The starting design was a helical minibinder of 67 residues, set against a Knr4/Smi1-like domain-containing protein from Burkholderiales.

Target sequence: MQLAVRDIADRLLEHRRAGWIGSRPLFKQYAQASGPELAEVESRLGISLPASLVSWLATVGFGDIDEDLSFRAEWFSVVEQGELKSAVLFAQDTLGNFYGYLPVNERIVFFSRSEPGYAFLAQNFREFLEELERRDWRVMNWVESIQLRPYRWAA

Starting binder: MTRKQAAKVFRLLRKVARYLDEGMLEEARRVAAEIEEFLRENGIDDPDLIRRVRAKIERRFRDYASR

Structure prediction before any mutation:
Amino acid sequence: MQLAVRDIADRLLEHRRAGWIGSRPLFKQYAQASGPELAEVESRLGISLPASLVSWLATVGFGDIDEDLSFRAEWFSVVEQGELKSAVLFAQDTLGNFYGYLPVNERIVFFSRSEPGYAFLAQNFREFLEELERRDWRVMNWVESIQLRPYRWAA
Amino acid sequence: MTRKQAAKVFRLLRKVARYLDEGMLEEARRVAAEIEEFLRENGIDDPDLIRRVRAKIERRFRDYASR
Repeated sequence: MQLAVRDIADRLLEHRRAGWIGSRPLFKQYAQASGPELAEVESRLGISLPASLVSWLATVGFGDIDEDLSFRAEWFSVVEQGELKSAVLFAQDTLGNFYGYLPVNERIVFFSRSEPGYAFLAQNFREFLEELERRDWRVMNWVESIQLRPYRWAA
Repeated sequence: MTRKQAAKVFRLLRKVARYLDEGMLEEARRVAAEIEEFLRENGIDDPDLIRRVRAKIERRFRDYASR
């Protein structure tokens, strides 16, 4: 049961951020992530998604957190080359950086496009969400100063 | 582009979206122009990045205009 992830998702869906005239919802859904749609993603990738990620998507759907971080079905893909080959990408931020997980241990990885490199963000998807919520859903405040490792293509 | 520069672009894009959500069209236009100037002033010339940023801005104004 992914109750903790559903609780985090429910809080995000209720979260509002102060605007200049009033307040606005933090999450903007583009589509529901139905069972058939998630099965289509899994079939295309040839893998099963972690239960926590499925629970998250089933609750919030595909969409954007405050124009910062986006979950879209077409952005799910598998890293084909290098030392993190087999990582599963599940989100992008507005500048095209990638967020994924390692199937072997569920660790969450940030792949920086702006300064090439990568960093581990969390031990699993639940912890990734917990830290993101602690940072008020501002992913760039988290990743802007994190120390990057160079990505070794010949691994 | 550095990660500090990326964070600045991120904040400005968020500001455009916020102004448009609140119906403040002229303020949104001014911030969009600020983004373009920031990219130019800082020598940011990655064509894929510039395209993504411009597409995001254009999409936001298009969505606003269709309300």

The binder rested on the target mainly through its first and third helices. On helix 1, Arg3 reached the target's Glu115 and the backbone around Glu144, Phe10 lay between the target's Leu95 and Met140, and Glu22 met the target's Trp20 loop. Helix 3 presented charged side chains to the target's Glu67, Gln92 and Arg113.

All structures and binding effects described here were computed, and would need confirming by experiment. Each variant was made from, and compared with, the working design, meaning the best one up to that point.

## Variant 1: Leu49→Ala

Carrying Leu49→Ala, the binder was predicted to attach to the target less firmly. Leu49, on helix 3, had rested against the target's Leu95, and with alanine there the binder could not be placed reliably. A lone methyl group probably left too little hydrophobic bulk at this spot.

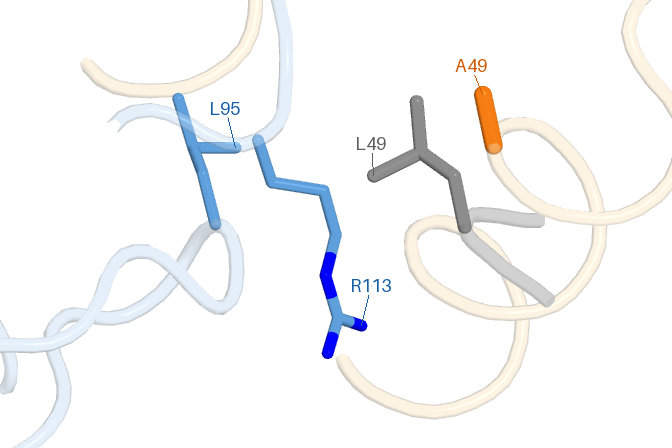
Leu49→Ala near the target's Leu95 and Arg113, with the old side chain gray, the new one orange and target residues blue. These views use one predicted model apiece and draw its polar contacts as dashes; the text follows the consensus of the predictions, so the two can differ.

## Variant 2: Arg3→Ile

The Arg3→Ile variant was modelled as an equivalent binder to the working design. Arginine had formed a salt bridge with the target's Glu115 and hydrogen bonds to the backbone of Val143, Glu144 and Ile146. Isoleucine gave these up, but lay against the target's Phe110, Glu144 and Leu148, while its backbone bonded to Glu115. Nonpolar contact may have made up the difference, though the mutation was not kept.

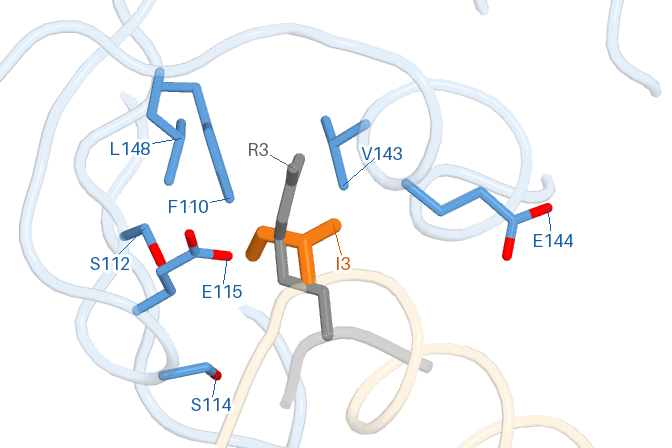
Arg3→Ile among the target's Phe110, Glu115, Glu144 and Leu148.

## Variant 3: Phe10→His

Following Phe10→His, the complex showed essentially unchanged predicted binding. The phenyl ring on helix 1 had touched the target's Asp68, Asp93, Thr94, Leu95 and Met140. Histidine retained only Asp68 and Met140, but added a hydrogen bond to Asp68, apparently a fair trade in this partly polar site. Phenylalanine stayed.

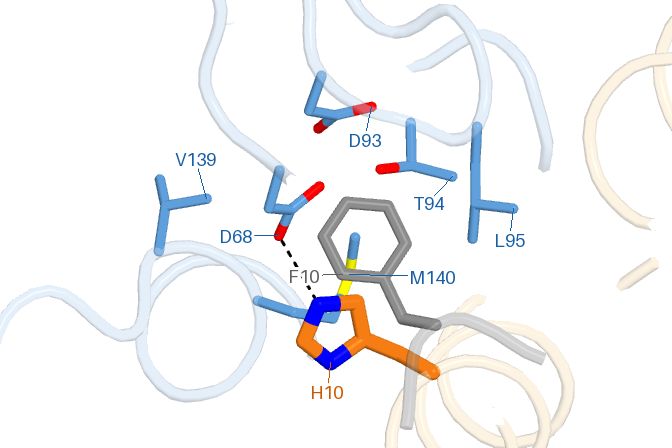
Phe10→His with the target's Asp68, Thr94, Leu95 and Met140.

## Variant 4: Ala6→Thr

Taken alone, Ala6→Thr was expected to make the binder hold the target less tightly. Ala6, on helix 1, had only grazed the target's Leu95, and the threonine variant had no dependable placement. Threonine is larger and branches close to the backbone, so it may have crowded a close approach.

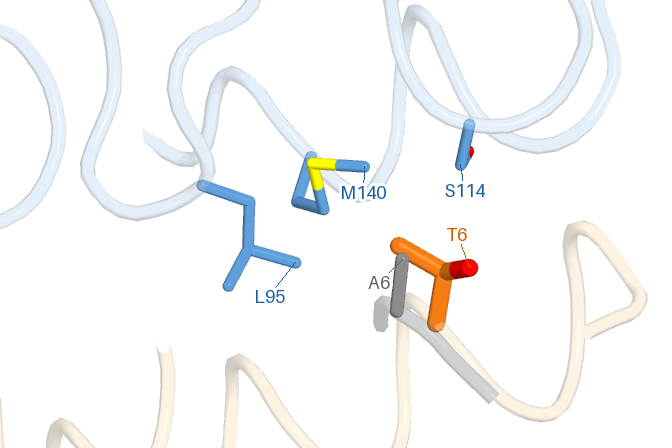
Ala6→Thr beside the target's Leu95 and Met140.

## Variant 5: Glu22→Phe

With Glu22→Phe, the binder was predicted to attach about as firmly as before. Glutamate, at the end of helix 1, had hydrogen-bonded to the backbone of the target's Trp20 and Ile21. Phenylalanine could only lean on Gly19 and Trp20, but the neighboring binder residue Asp21 gained a backbone bond to Trp20, perhaps compensating. The working design remained as it was.

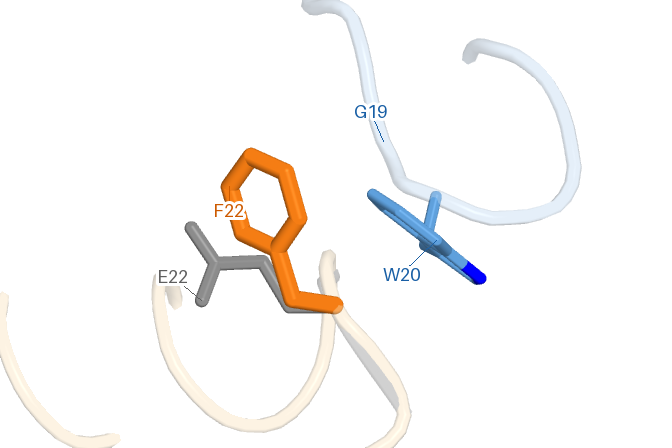
Glu22→Phe by the target's Gly19 and Trp20, with the old binder laid onto the new pose.

## Variant 6: Arg52→Ile

Set against the working design, the Arg52→Ile variant was a weaker binder in the calculations. Arg52, on helix 3, had hydrogen-bonded to the target's Gln92 and lain against Gly96, despite the nearby positive charge of Arg113. The variant's position on the target was uncertain, but isoleucine's side chain could not have supplied that bond.

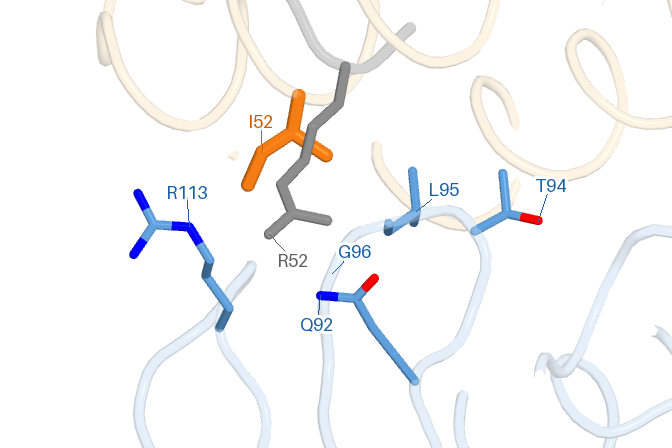
Arg52→Ile near the target's Gln92, Gly96 and Arg113.

## Variant 7: Arg52→Asn

After Arg52→Asn, the complex showed impaired predicted binding. Again no trustworthy arrangement emerged. Asparagine can donate hydrogen bonds but, like isoleucine, is much shorter than arginine. Together the two results suggested that reach toward the target's Gln92 mattered more than relief from repulsion by its Arg113.

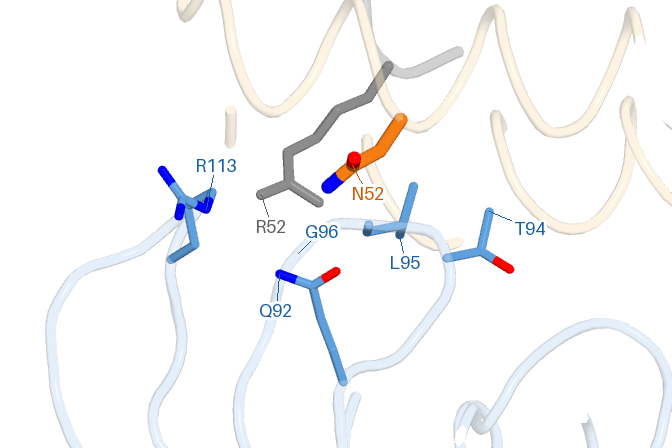
Arg52→Asn facing the target's Gln92, Gly96 and Arg113.

## Variant 8: Arg11→Lys

On its own, Arg11→Lys was expected to leave binding about as tight as in the working design. Neither side chain made a lasting contact with the target from this helix 1 position. The swap preserved the charge and seemed to have little to disturb, so arginine stayed.

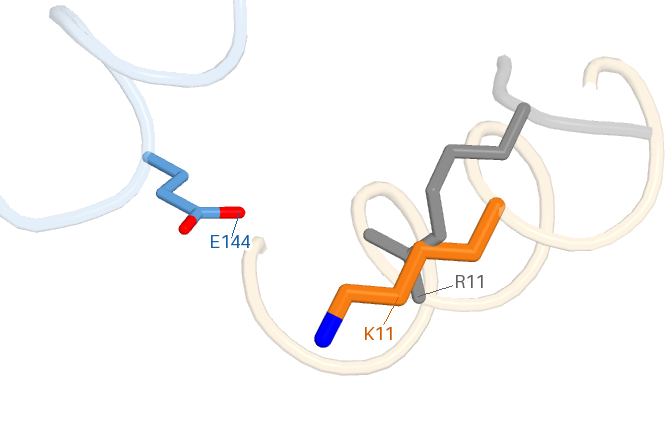
Arg11→Lys near the target's Glu144.

## Variant 9: Glu22→Gln

Carrying Glu22→Gln, the binder was modelled as attaching with roughly equal firmness. Glutamine still touched the target's Trp20 but lost glutamate's hydrogen bonds to the loop backbone. As with phenylalanine, that loss appeared tolerable, and the mutation was not adopted.

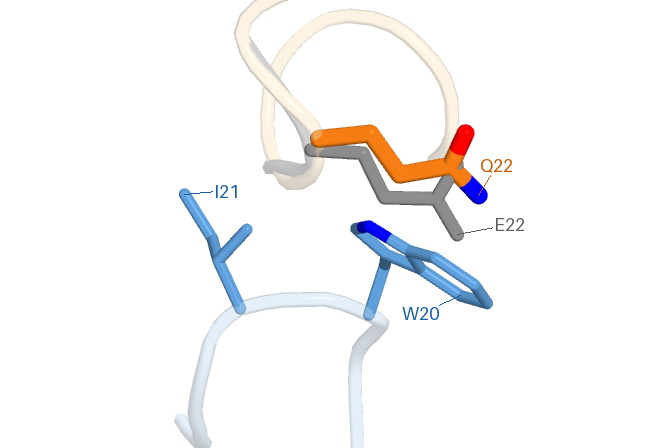
Glu22→Gln by the target's Trp20 and Ile21, with the old binder laid onto the new pose.

## Variant 10: Arg3→Lys

The Arg3→Lys variant was a weaker predicted binder than the working design. It could not be positioned with confidence, despite retaining the positive charge. Lysine plausibly offered neither arginine's spread of hydrogen bonds to the target backbone around Glu144 nor isoleucine's compact nonpolar fit.

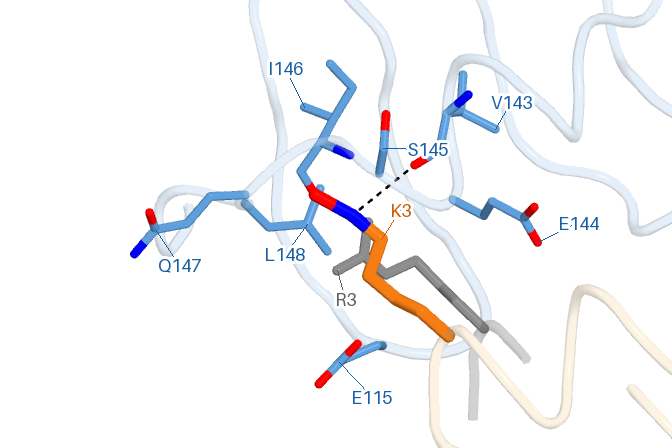
Arg3→Lys with the target's Glu115, Val143, Glu144 and Ile146.

## Variant 11: Ala6→Ile

Following Ala6→Ile, computed binding was impaired. Alanine's light touch on the target's Leu95 gave way to a complex with no settled geometry. Since polar threonine and nonpolar isoleucine both did worse, their shared bulk and branching were likelier causes than polarity.

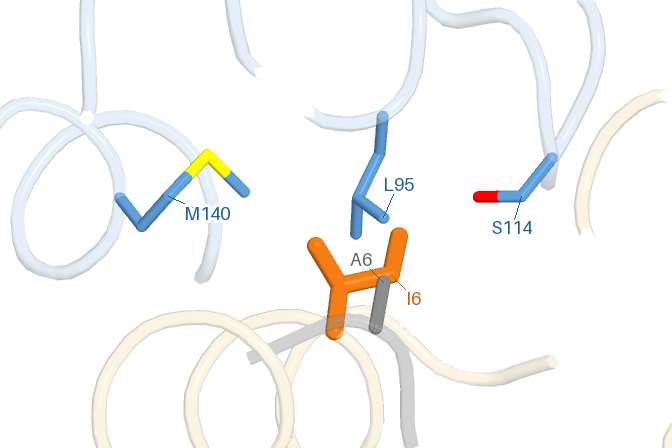
Ala6→Ile beside the target's Leu95 and Met140.

## Variant 12: Lys56→Arg

Taken alone, Lys56→Arg was predicted to tighten the binder's hold on the target. Lysine, on helix 3, had formed a salt bridge with the target's Glu67 and touched Thr94. Arginine lay against both, hydrogen-bonding to Thr94 and to the backbone of Glu67. Its broad guanidinium group probably tied the two loops together better than a single amine could. This variant became the working design.

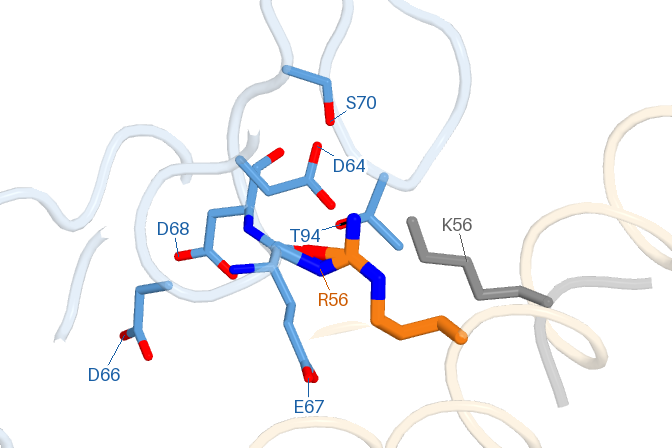
Lys56→Arg among the target's Glu67, Asp68 and Thr94.

## Variant 13: Arg3→Val

With Arg3→Val, the binder was expected to attach far less firmly. Arginine had still been bonding to the backbone of the target's Val143, Glu144 and Ile146, and the valine variant found no convincing fit. Valine may have been too small to replace those bonds with nonpolar contact as isoleucine had, although isoleucine was tried before Arg56 was in place.

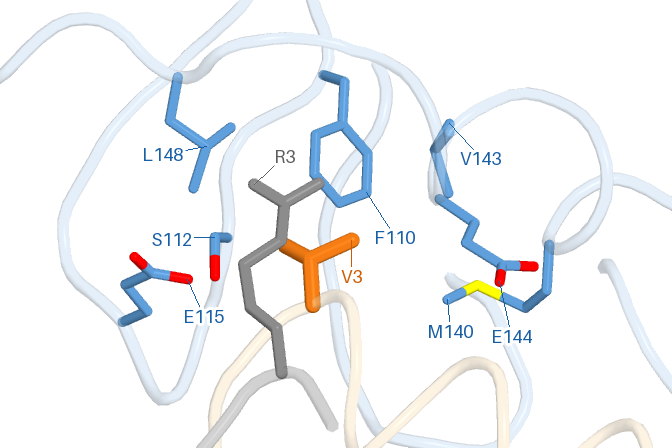
Arg3→Val near the target's Phe110, Glu115, Glu144 and Leu148.

## Variant 14: Arg14→His

Against the working design, the Arg14→His variant was a much stronger predicted binder. Arg14, midway along helix 1, had formed a salt bridge with the target's Asp68 and a hydrogen bond to Asn141, but pressed against the like-charged Arg138. Histidine nestled against Asp68 and Arg138 and hydrogen-bonded to both. A mostly neutral ring likely suited this pair of opposite charges because it could engage one without repelling the other. The binder's Arg3 also regained a salt bridge with the target's Glu115. His14 joined Arg56 in the working design.

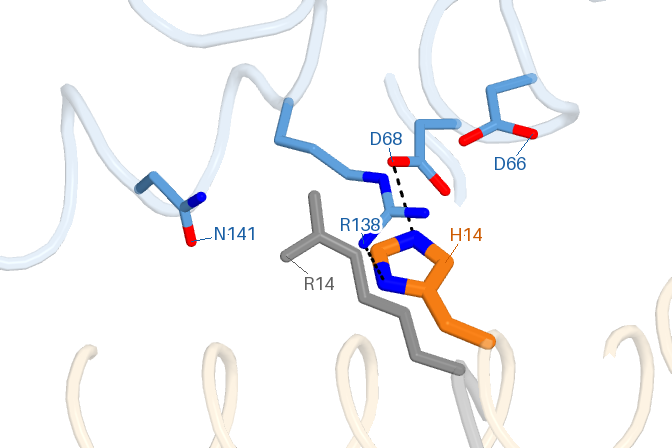
Arg14→His with the target's Asp68, Arg138 and Asn141.

## Variant 15: Arg56→Ala

After Arg56→Ala, the modelled complex showed impaired binding. Arginine had been hydrogen-bonding to the target's Glu67 backbone and Thr94, and by now also formed a salt bridge with Asp68. Alanine merely brushed Thr94. The binder's Arg60 picked up a bridge to Asp68, but that was apparently not enough, and Arg56 was retained.

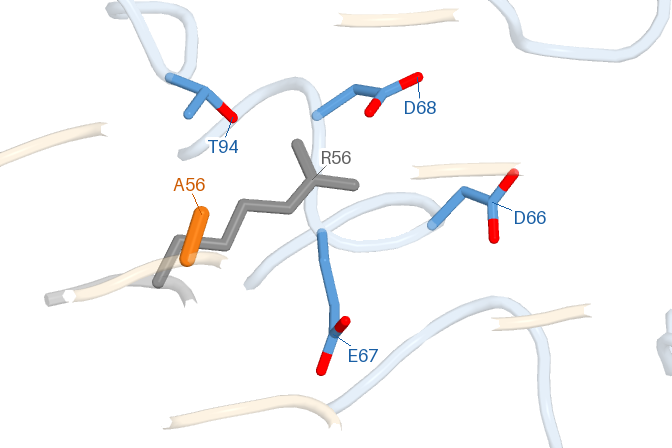
Arg56→Ala near the target's Glu67, Asp68 and Thr94.

## Variant 16: Glu22→Asp

As a single change, Glu22→Asp was predicted to make binding tighter. In the current working design, glutamate scarcely reached the target's Trp20. Aspartate sat against it and hydrogen-bonded to its backbone, while the binder's Asp21 gained a backbone bond to the target's Ile21. The shorter side chain may have let the helix end settle against the loop, a benefit not seen with the longer phenylalanine or glutamine in the starting design. Asp22 was carried forward.

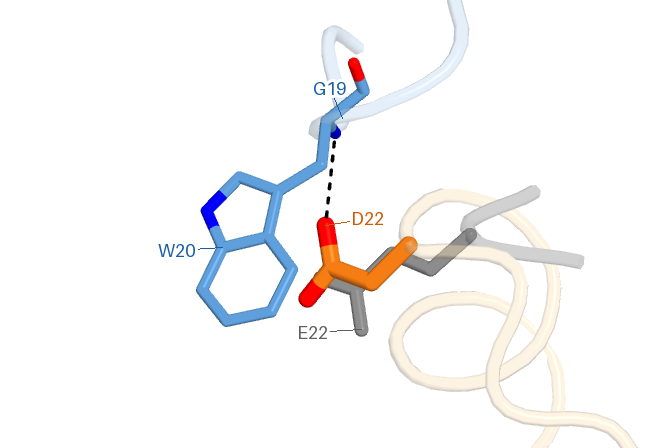
Glu22→Asp by the target's Gly19 and Trp20.

## Variant 17: Leu49→Ile

Carrying Leu49→Ile, the binder was computed to attach more firmly. Leucine had rested against the target's Leu95, whereas isoleucine only skimmed Leu95 and Ser114, and the binder's Asp46 lost its salt bridge to the target's Arg113. These contacts did not explain the gain, though isoleucine did preserve the hydrophobic bulk that alanine had lacked. Ile49 entered the working design.

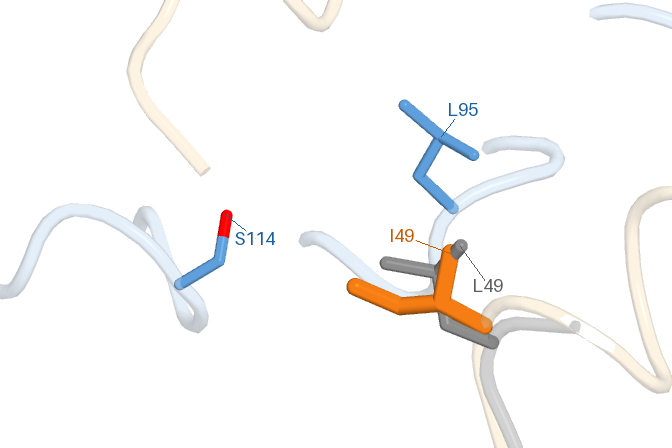
Leu49→Ile beside the target's Leu95 and Ser114.

## Variant 18: Tyr64→Phe

The Tyr64→Phe variant was an equivalent predicted binder to the working design. Both rings, near the end of helix 3, made only glancing contact with the target's Ile21. The hydroxyl group seemed to contribute little, and tyrosine stayed.

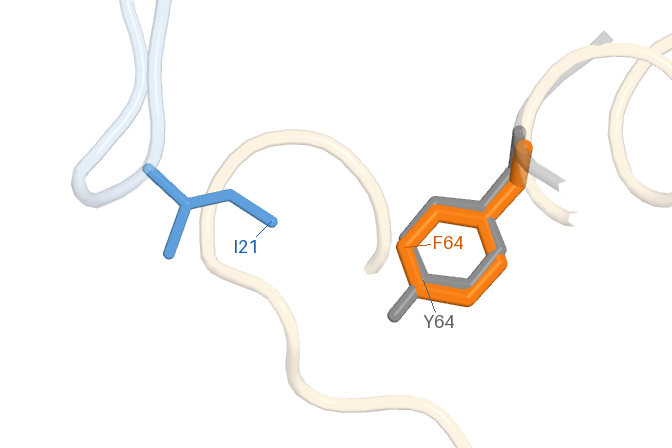
Tyr64→Phe near the target's Ile21.

## What this target wants

The best design carried Arg14→His/Glu22→Asp/Leu49→Ile/Lys56→Arg. Its predicted binding was far better than that of the starting design, and its interface was modelled with confidence.

Final binder: MTRKQAAKVFRLLHKVARYLDDGMLEEARRVAAEIEEFLRENGIDDPDIIRRVRARIERRFRDYASR

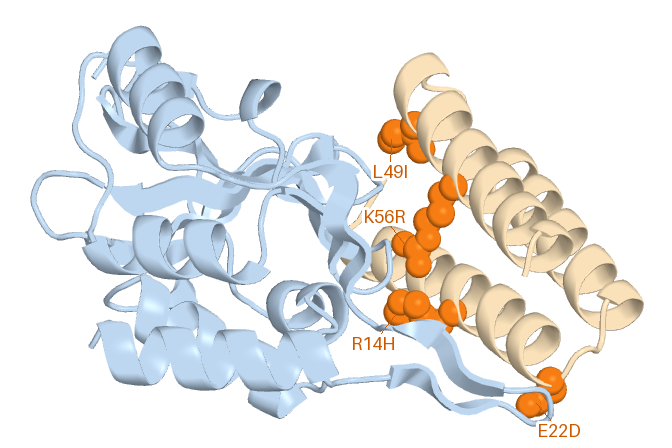
The whole final complex, with the target pale blue, the binder pale orange and the side chains that differ from the start as orange spheres.

On helix 1, the predictions favored arginine at position 3, bonding to the target's Glu115 and the backbone around Glu144, with isoleucine a comparable alternative in the starting design. They favored a small alanine at 6 and a ring at 10, either phenylalanine or histidine, against the target's Asp68 and Met140. Histidine at 14, between the target's Asp68 and Arg138, gave the largest gain, and a short aspartate at 22 suited the target's Trp20 backbone.

On helix 3, they favored a bulky hydrophobic residue at 49, with isoleucine the best tried. Long hydrogen-bonding arginines were preferred at 52, reaching the target's Gln92, and at 56, spanning its Glu67, Asp68 and Thr94. Binder positions 11 and 64 were indifferent to the conservative swaps tried.

The predictions argued against larger branched residues at 6, lysine or valine at 3, shortened side chains at 49, 52 or 56, and an arginine at 14 crowding the target's Arg138. Keeping the charge was no guarantee of keeping the outcome: at positions 3, 22 and 56, side chains of the same charge but different shape fared differently.